Q: The target is the cytotoxic translational repressor of a toxin-antitoxin stability system from Halobacteria.

Target sequence: MSEEWTWQLRAPAKRTYDDLDEHARSRITDKLDDIVTDRWRDPDDYLEPLTGAPHSKLRIGQFRLGAECDHDDQVLDIYTIERRGGAYKPGDD

Starting nanobody, numbered sequentially: QVQLQESGGGLVQAGGSLRLSCAASGNTSSIQLMGWYRQAPGKEREFVAGITRSGSTRYADSVKGRFTISRDNAKNTVYLQMNSLKPEDTAVYYCAVRALISGPNLGSYYYWGQGTQVTVSS

The predicted pose of the binder on its target:
Amino acid sequence: MSEEWTWQLRAPAKRTYDDLDEHARSRITDKLDDIVTDRWRDPDDYLEPLTGAPHSKLRIGQFRLGAECDHDDQVLDIYTIERRGGAYKPGDD
Amino acid sequence: QVQLQESGGGLVQAGGSLRLSCAASGNTSSIQLMGWYRQAPGKEREFVAGITRSGSTRYADSVKGRFTISRDNAKNTVYLQMNSLKPEDTAVYYCAVRALISGPNLGSYYYWGQGTQVTVSS
Repeated sequence: MSEEWTWQLRAPAKRTYDDLDEHARSRITDKLDDIVTDRWRDPDDYLEPLTGAPHSKLRIGQFRLGAECDHDDQVLDIYTIERRGGAYKPGDD
Repeated sequence: QVQLQESGGGLVQAGGSLRLSCAASGNTSSIQLMGWYRQAPGKEREFVAGITRSGSTRYADSVKGRFTISRDNAKNTVYLQMNSLKPEDTAVYYCAVRALISGPNLGSYYYWGQGTQVTVSS
């Protein structure tokens, strides 16, 4: 059976997600679904590795998501959600 | 939970058409991706077509140009229009959806229909 990627917001990311408005929540989940169903690109191809950061970054609109791919289980794990222009600075990873 | 009810399968002559339907019920606001898979005798289940909540579509190479997936959001129903059917399209066709399940994490999981038989005779 061909394995299909899925995604998961871990508890810290879920708490941030739950505080967002419906439009922002839908943008995040729609993009994550697009990423894990892209047959031409591995979800890893969407991740931007950052020097010194514990996780790669994934951009969705005004948000930066800390993320990793679990290739054994084919899960895109999301650990953090941050607004661009908040705590995020270029090169601050 | 999401429940899926499939319909539209049957026997058709090669070159013919069928339209499969899959109506979702239950927690339908959690559905993100809807699609179709198929399993022929002696083969592994394979992806046929999918449509995201945003409307993006995908097709297996073997059905491109012949099959069309569409979605009626008001009815929470996904359709597979199958044209120019060939005997090698004979299979059980399964509706599948991905839905969000909320708990300590938020995850996306598959739910499957019971399957509907499509038989294409020469």

A: All structures and binding outcomes here are computed, not measured.

Q: What happens when the binder's Arg98, in CDR3, mutates to Tyr?

A: Arg98 hydrogen-bonds to the target's Thr6 and the backbone of Trp5, and rests against Thr6. With Tyr, the modelled interface improves greatly. The new residue hydrogen-bonds to the target's Trp7 and Asp33 and packs against Asp33, Val36 and Thr37. A rigid ring with a polar tip probably suits this partly greasy patch between strand and helix. This mutant becomes the incumbent, the best design so far, on which further mutations are made.

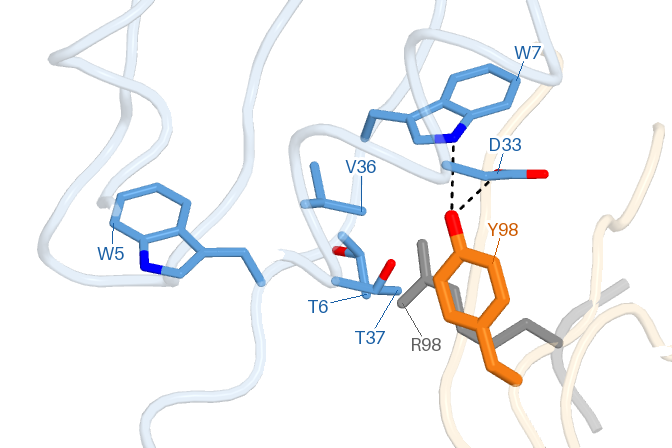
Arg98 to Tyr, with the old side chain gray, the new one orange, and target residues, including Trp7, Asp33, Val36 and Thr37, blue. Only one of the repeated predictions is pictured each time, with dashes for its possible hydrogen bonds; only those that persist from model to model count as bonds in the text.

Q: How about Ser108 to Gly, also in CDR3?

A: Ser108 lies against the target's Trp7, pairing with it backbone to backbone and making a further hydrogen bond to its main chain. Gly is expected to hurt badly, and no reliable binding pose emerges. Losing the hydroxyl and loosening the loop may both undermine the pairing.

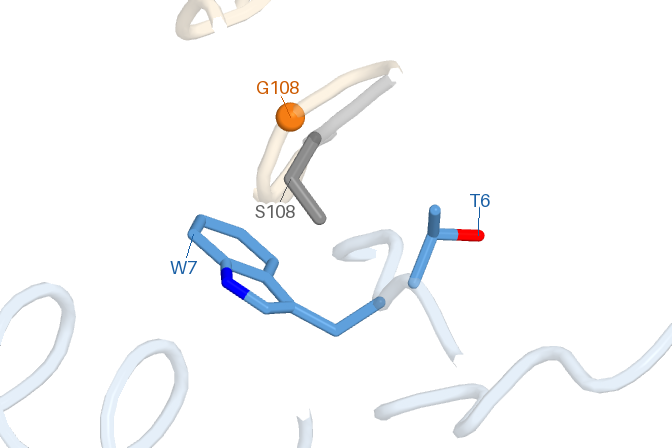
Ser108 to Gly, laid onto the earlier design's pose, beside the target's Thr6 and Trp7.

Q: And Ser108 to Leu?

A: This replaces the same Trp7 partner with a larger, nonpolar side chain. The modelled interface deteriorates sharply, leaving the binder's placement uncertain. Leu has no hydroxyl and may be too bulky so close to the target's strand.

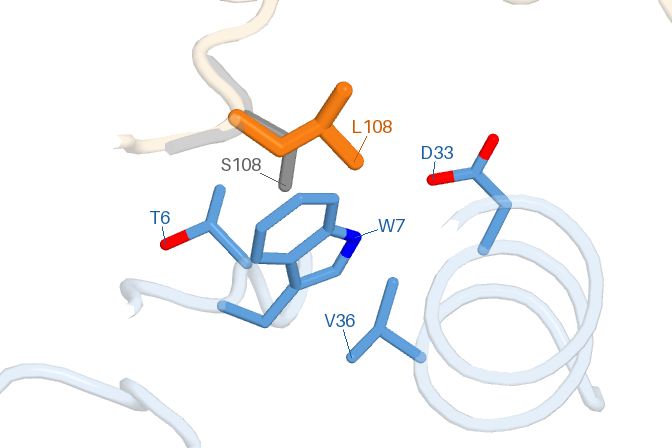
Ser108 to Leu, with the target's Thr6, Trp7, Asp33 and Val36.

Q: What about Ser108 to Pro?

A: With Pro in place of the serine that bonds to Trp7, the modelled interface deteriorates severely, again without a dependable pose. Pro lacks both a hydroxyl and a backbone NH, which probably makes it a poor partner for a strand.

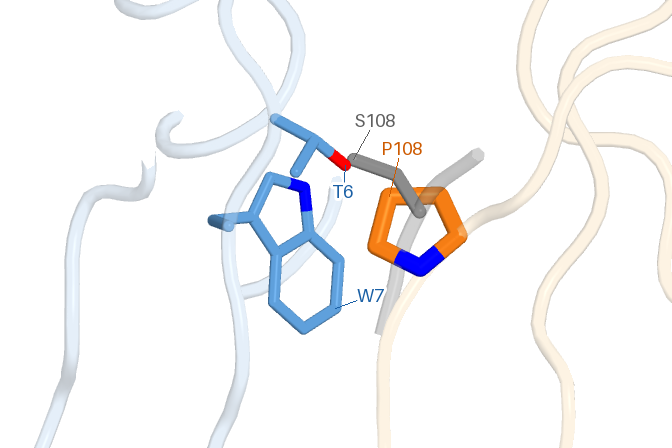
Ser108 to Pro, next to the target's Thr6 and Trp7.

Q: Suppose Arg58 to Asn, in CDR2, comes together with Tyr98 to Arg?

A: The binder's Arg58 only grazes the target's Thr37, while Tyr98 engages Trp7, Asp33, Val36 and Thr37. The pair is expected to hurt greatly, and no trustworthy pose is found. Losing the tyrosine's contacts is a plausible cause, but this mutant cannot separate the two mutations.

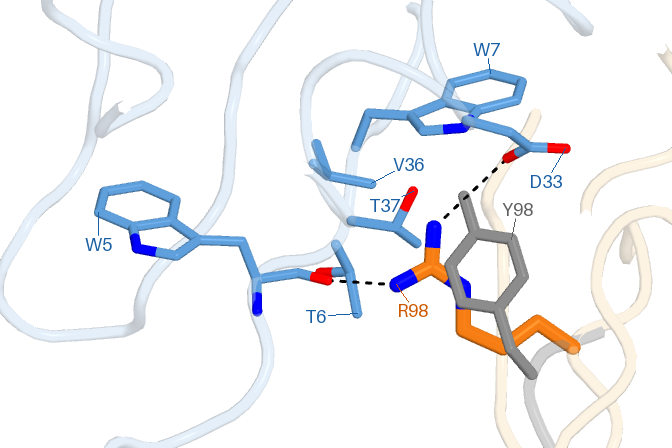
Tyr98 to Arg, among target residues including Trp7, Asp33, Val36 and Thr37.

Q: What of Ser108 to Thr combined with Tyr109 to Lys?

A: Ser108 bonds to the target's Trp7, and its CDR3 neighbour Tyr109 hydrogen-bonds to the target's Gln8. The modelled interface improves, and both mutations enter the incumbent. Thr108 keeps all the serine's contacts, Lys109 just brushes the target's Thr6, and the binder's Asn105 now packs against Gln8 and Arg10. Thr retains a hydroxyl and favors an extended backbone, which may steady the pairing, though neither mutation can be credited alone.

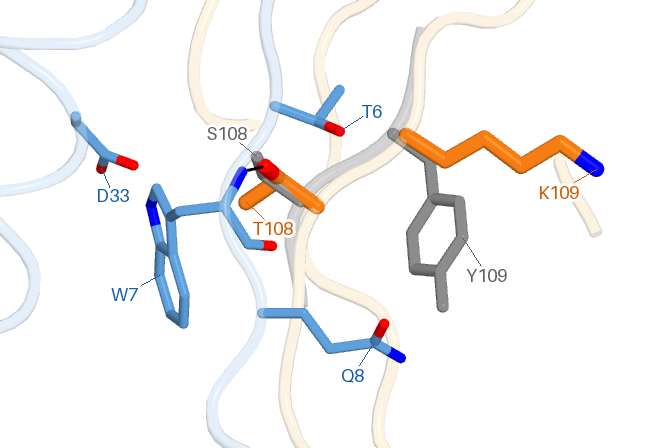
Ser108 to Thr and Tyr109 to Lys, with the target's Thr6, Trp7, Gln8 and Asp33.

Q: How does Tyr98 to Gln fare?

A: Tyr98 still spans the target's Trp7 and the helix around Asp33. Gln is expected to hurt a great deal. It holds no steady contact, the binder shifts, and Thr108 loses its bonds to Trp7. New links from the binder's Gln32 and Arg53 to the target's Thr29 and Asp30 do not compensate. Hydrogen-bonding ability without the ring seems insufficient.

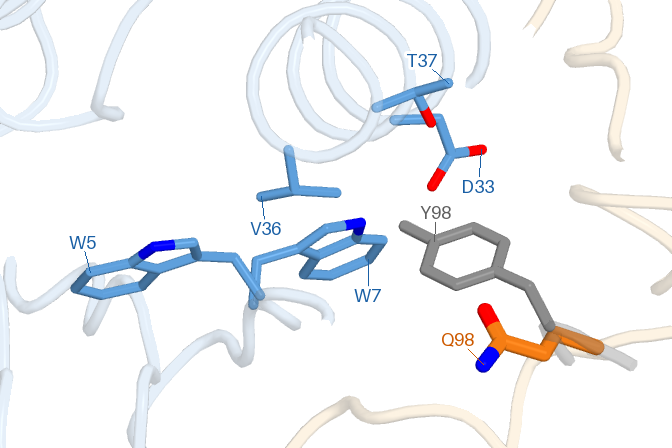
Tyr98 to Gln, near the target's Trp7, Asp33, Val36 and Thr37.

Q: What does Leu33 to Tyr do in CDR1?

A: The binder's Leu33 packs against the target's Thr37. With Tyr, the modelled interface deteriorates. The new ring finds no stable contact, and Tyr98 also loses its packing on Thr37. Leucine's shape may help seat that tyrosine in a way a large, flat ring does not.

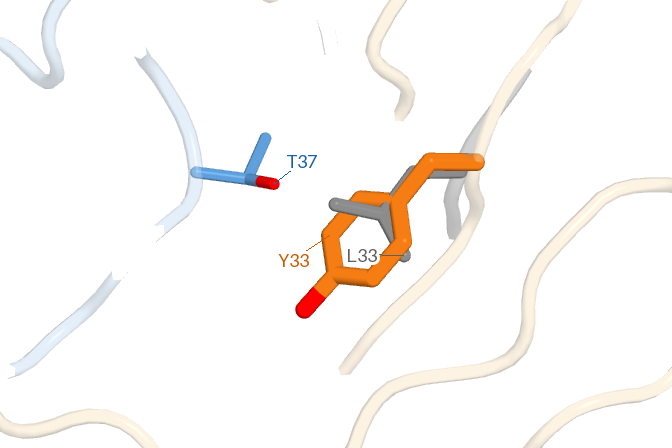
Leu33 to Tyr, beside the target's Thr37.

Q: And Tyr98 to Lys?

A: This exchanges the ring that contacts the target's Trp7, Asp33, Val36 and Thr37 for a flexible, charged chain. A large deterioration of the modelled interface follows. Lys only skims Trp5, Thr6, Asp33 and Val36, the pose moves, and the binder's Thr108 loses its backbone pairing with Trp7. A positive charge near Asp33 apparently cannot replace the ring's packing.

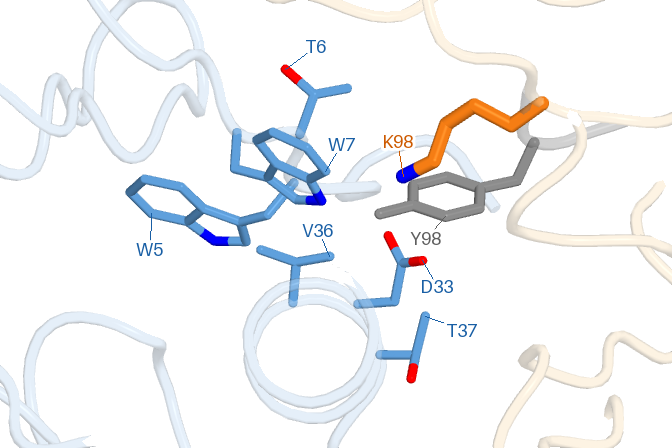
Tyr98 to Lys, with target residues including Trp5, Thr6, Asp33 and Val36.

Q: What if Leu33 goes to Ala?

A: Trimming the binder's leucine, which rests on the target's Thr37, is expected to hurt considerably. Ala makes no lasting contact and is probably too short to fill the space, although that single lost contact hardly explains so large an effect.

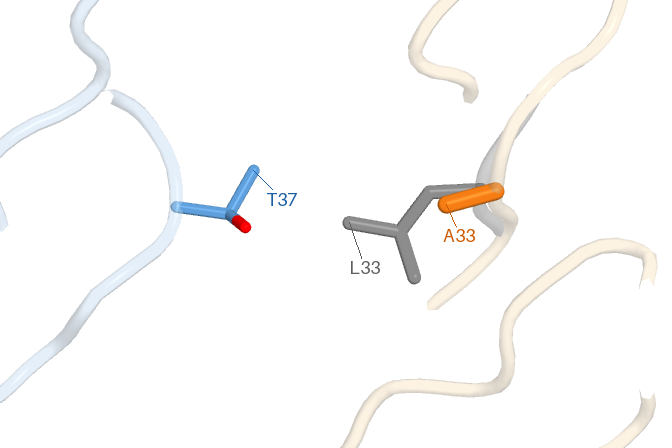
Leu33 to Ala, by the target's Thr37.

Q: How about Tyr98 to Glu?

A: Tyr98 bonds to and packs against the target's Asp33, alongside its Trp7, Val36 and Thr37 contacts. The modelled interface deteriorates drastically with Glu, and no credible pose remains. Besides removing the ring, this would put a negative charge near Asp33, where repulsion is likely.

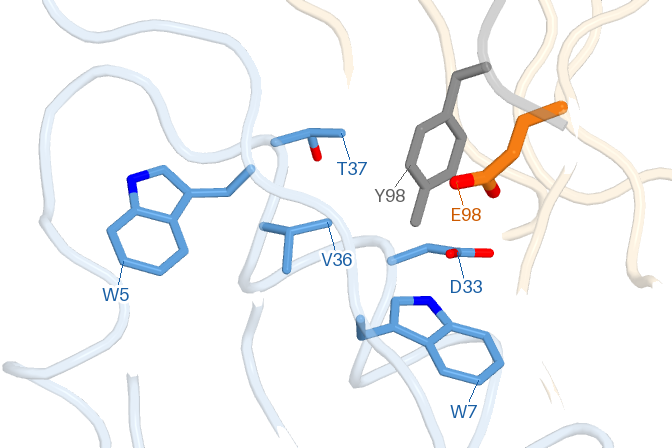
Tyr98 to Glu, with the target's Trp5, Trp7, Asp33, Val36 and Thr37.

Q: What about Tyr98 to Arg by itself?

A: This swaps the tyrosine between the target's Trp7 and helix for the starting residue, now alongside Thr108 and Lys109. It is expected to hurt. Arg forms a salt bridge with the target's Asp33, bonds to the Trp5 backbone and packs on Thr6, but the binder shifts and Thr108 loses its backbone pairing with Trp7. As with Gln and Lys, the ring seems necessary to hold that arrangement.

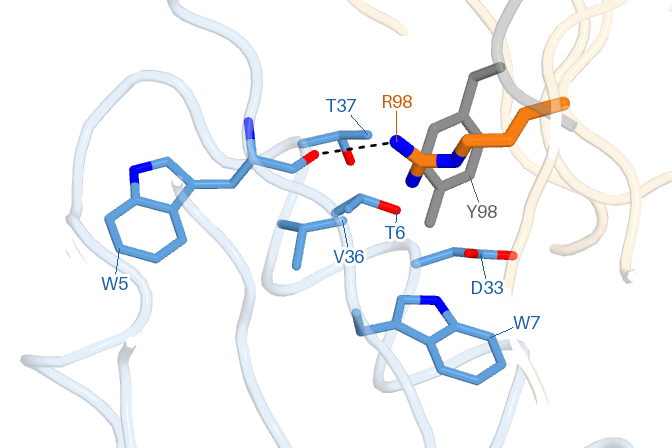
Tyr98 to Arg, with target residues including Trp5, Thr6 and Asp33.

Q: And Thr108 to Met?

A: The binder's Thr108 packs on the target's Trp7 and bonds to its backbone. Met makes the modelled interface deteriorate heavily, with no well-defined pose. Together with Gly, Leu and Pro, this suggests that the position needs a small side chain bearing a hydroxyl.

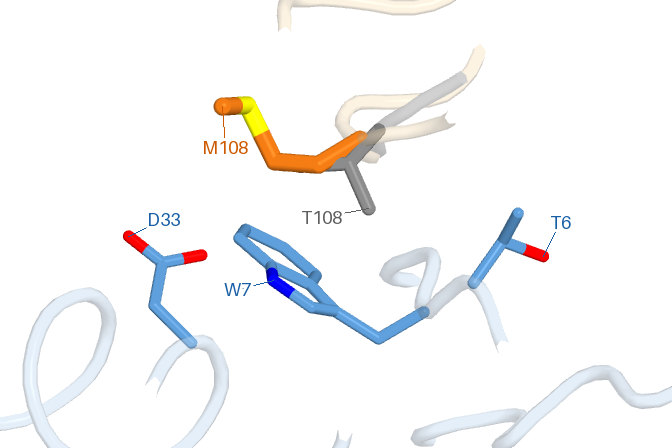
Thr108 to Met, near the target's Thr6, Trp7 and Asp33.

Q: What comes of Tyr110 to Phe, in CDR3?

A: Tyr110 lies against the target's Glu4 and Thr6. Removing its hydroxyl is expected to hurt substantially. Phe keeps the Glu4 contact but loses Thr6. The polar tip may help position the ring, yet it has no evident hydrogen bond to the target, so the contacts leave the size of the loss unexplained.

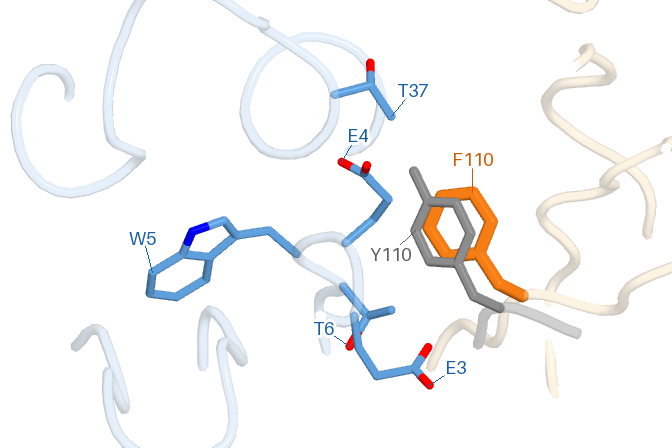
Tyr110 to Phe, among target residues including Glu4 and Thr6.

Q: How does Gln32 to Arg fare in CDR1?

A: The binder's Gln32 makes only glancing contact with the target's Asp33. Here the modelled interface improves, and Arg32 joins the incumbent. It forms salt bridges with Asp30 and Asp33, packs on Asp33 and hydrogen-bonds to Thr29. A long, positive side chain probably suits this acidic helix face well enough to outweigh the binder's Leu33 losing its packing on Thr37.

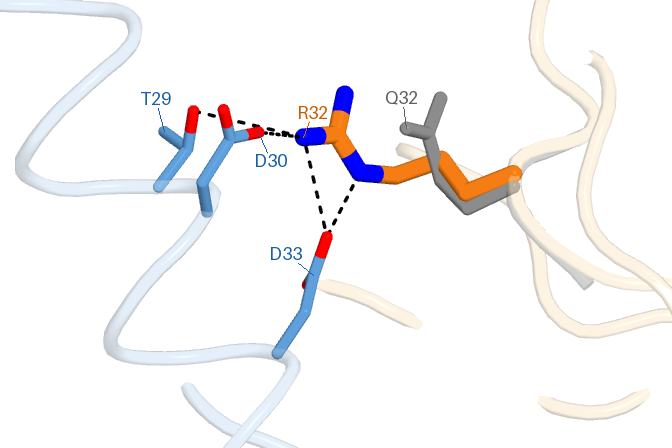
Gln32 to Arg, with the target's Thr29, Asp30 and Asp33.

Q: What about Asn105 to Val, in CDR3?

A: Asn105 hydrogen-bonds to the target's Gln8 and the Ala11 backbone, and packs against Gln8, Leu9 and Arg10. With Val, the modelled interface is about as good as before, and the incumbent stays. Only packing on Gln8 remains, so those hydrogen bonds may add little, perhaps because water can satisfy the same groups.

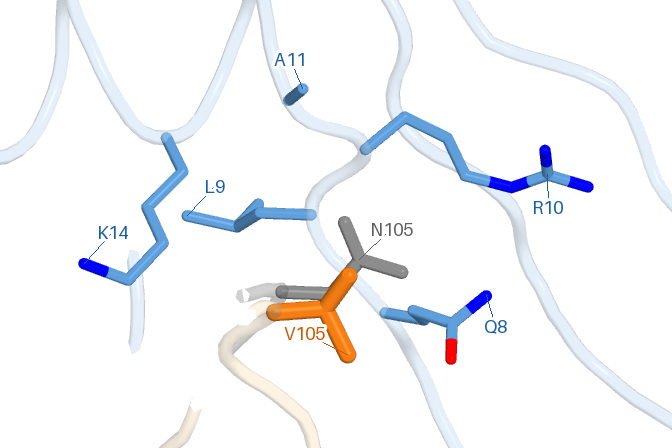
Asn105 to Val, near the target's Gln8, Leu9, Arg10 and Ala11.

Q: And Leu33 to Thr?

A: The binder's Leu33 now only brushes the target's Thr37. Thr is expected to hurt markedly. It has no steady contact, and Tyr98 loses its packing on Thr37. Since Tyr and Ala also fall short, leucine may matter mainly by supporting the neighbouring structure.

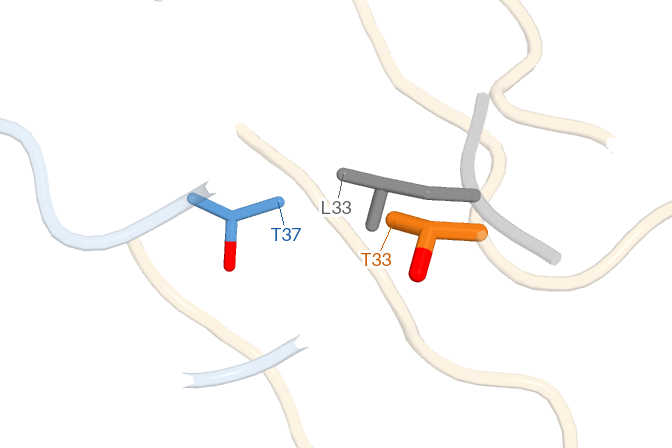
Leu33 to Thr, next to the target's Thr37.

Q: What happens with Tyr110 to Arg?

A: This replaces the binder's ring on the target's Glu4 and Thr6 with a positive side chain. The modelled interface deteriorates steeply. Arg gains a salt bridge to Glu4, but the pose shifts, and the binder's Tyr98 loses its hydrogen bonds to Trp7 and Asp33. Given the Phe result, both ring and hydroxyl appear to matter.

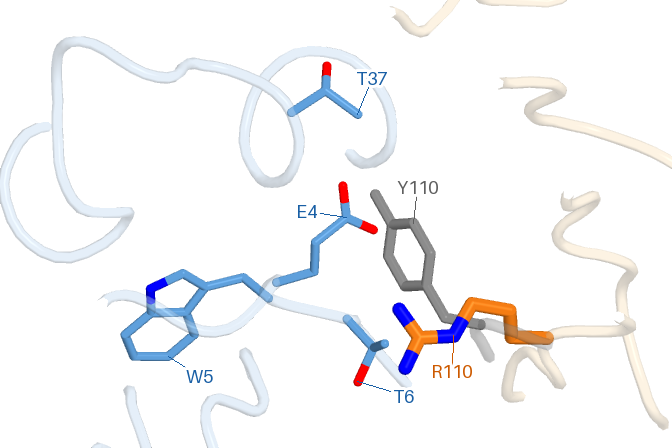
Tyr110 to Arg, with the target's Glu4, Trp5, Thr6 and Thr37.

Q: How about Asn105 to His?

A: The binder's Asn105 touches the target from Gln8 through Ala11. His is expected to make little difference, so Asn is kept. The ring packs on Gln8 and Arg10 without either hydrogen bond, which again suggests a tolerant position.

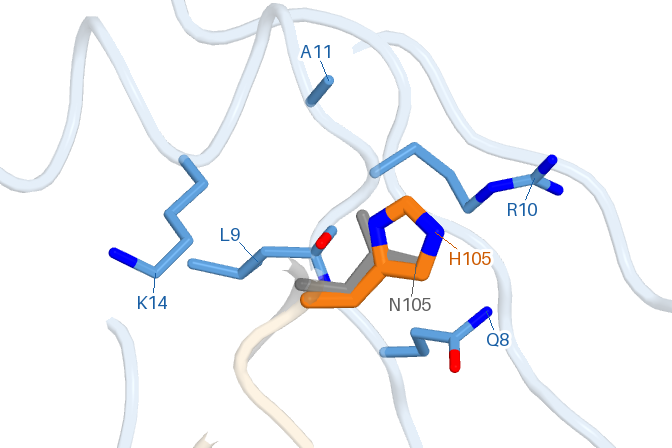
Asn105 to His, near the target's Gln8, Leu9, Arg10 and Ala11.

Q: Which design is best overall?

A: It is the mutant carrying Gln32 to Arg, Arg98 to Tyr, Ser108 to Thr and Tyr109 to Lys. Its modelled interface is confidently placed and greatly improved over the start.

Final sequence: QVQLQESGGGLVQAGGSLRLSCAASGNTSSIRLMGWYRQAPGKEREFVAGITRSGSTRYADSVKGRFTISRDNAKNTVYLQMNSLKPEDTAVYYCAVYALISGPNLGTKYYWGQGTQVTVSS

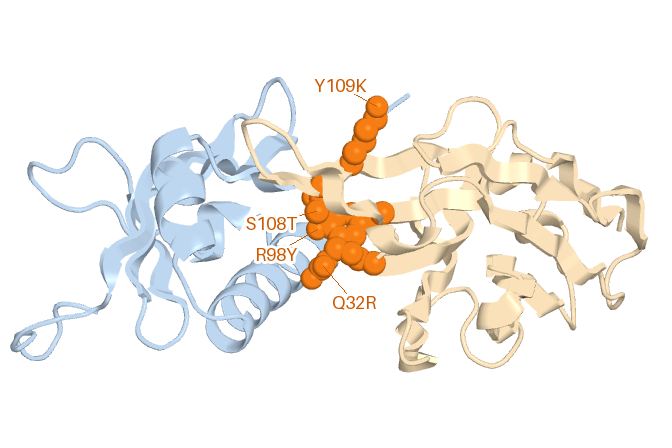
The final complex, with the target pale blue, the binder pale orange, and side chains that differ from the start as orange spheres.

Q: What does this target want from a binder?

A: The predictions favor a CDR3 that pairs with the target's strand at Trp7 and Leu9 while reaching the adjacent helix. Binder position 98 wants Tyr to bridge Trp7 and Asp33 and cover Val36 and Thr37. Position 108 wants a small hydroxyl side chain, Ser or Thr, and position 110 wants Tyr against Glu4 and Thr6. The binder's Leu100 and Leu106 add nonpolar packing on Trp7, with Leu106 also meeting Leu9, Lys14 and Tyr17, though neither is varied here.

In CDR1, the predictions favor Arg at 32, facing the target's Asp30 and Asp33, and Leu at 33 over Tyr, Ala or Thr. Position 105 accepts Asn, Val or His. They disfavor Gly, Pro or bulky nonpolar residues at 108, flexible polar or charged residues at 98, and even the small step to Phe at 110. A salt bridge appears worthwhile when it adds to the interface, as at 32, but not when it costs a tyrosine that holds the pose.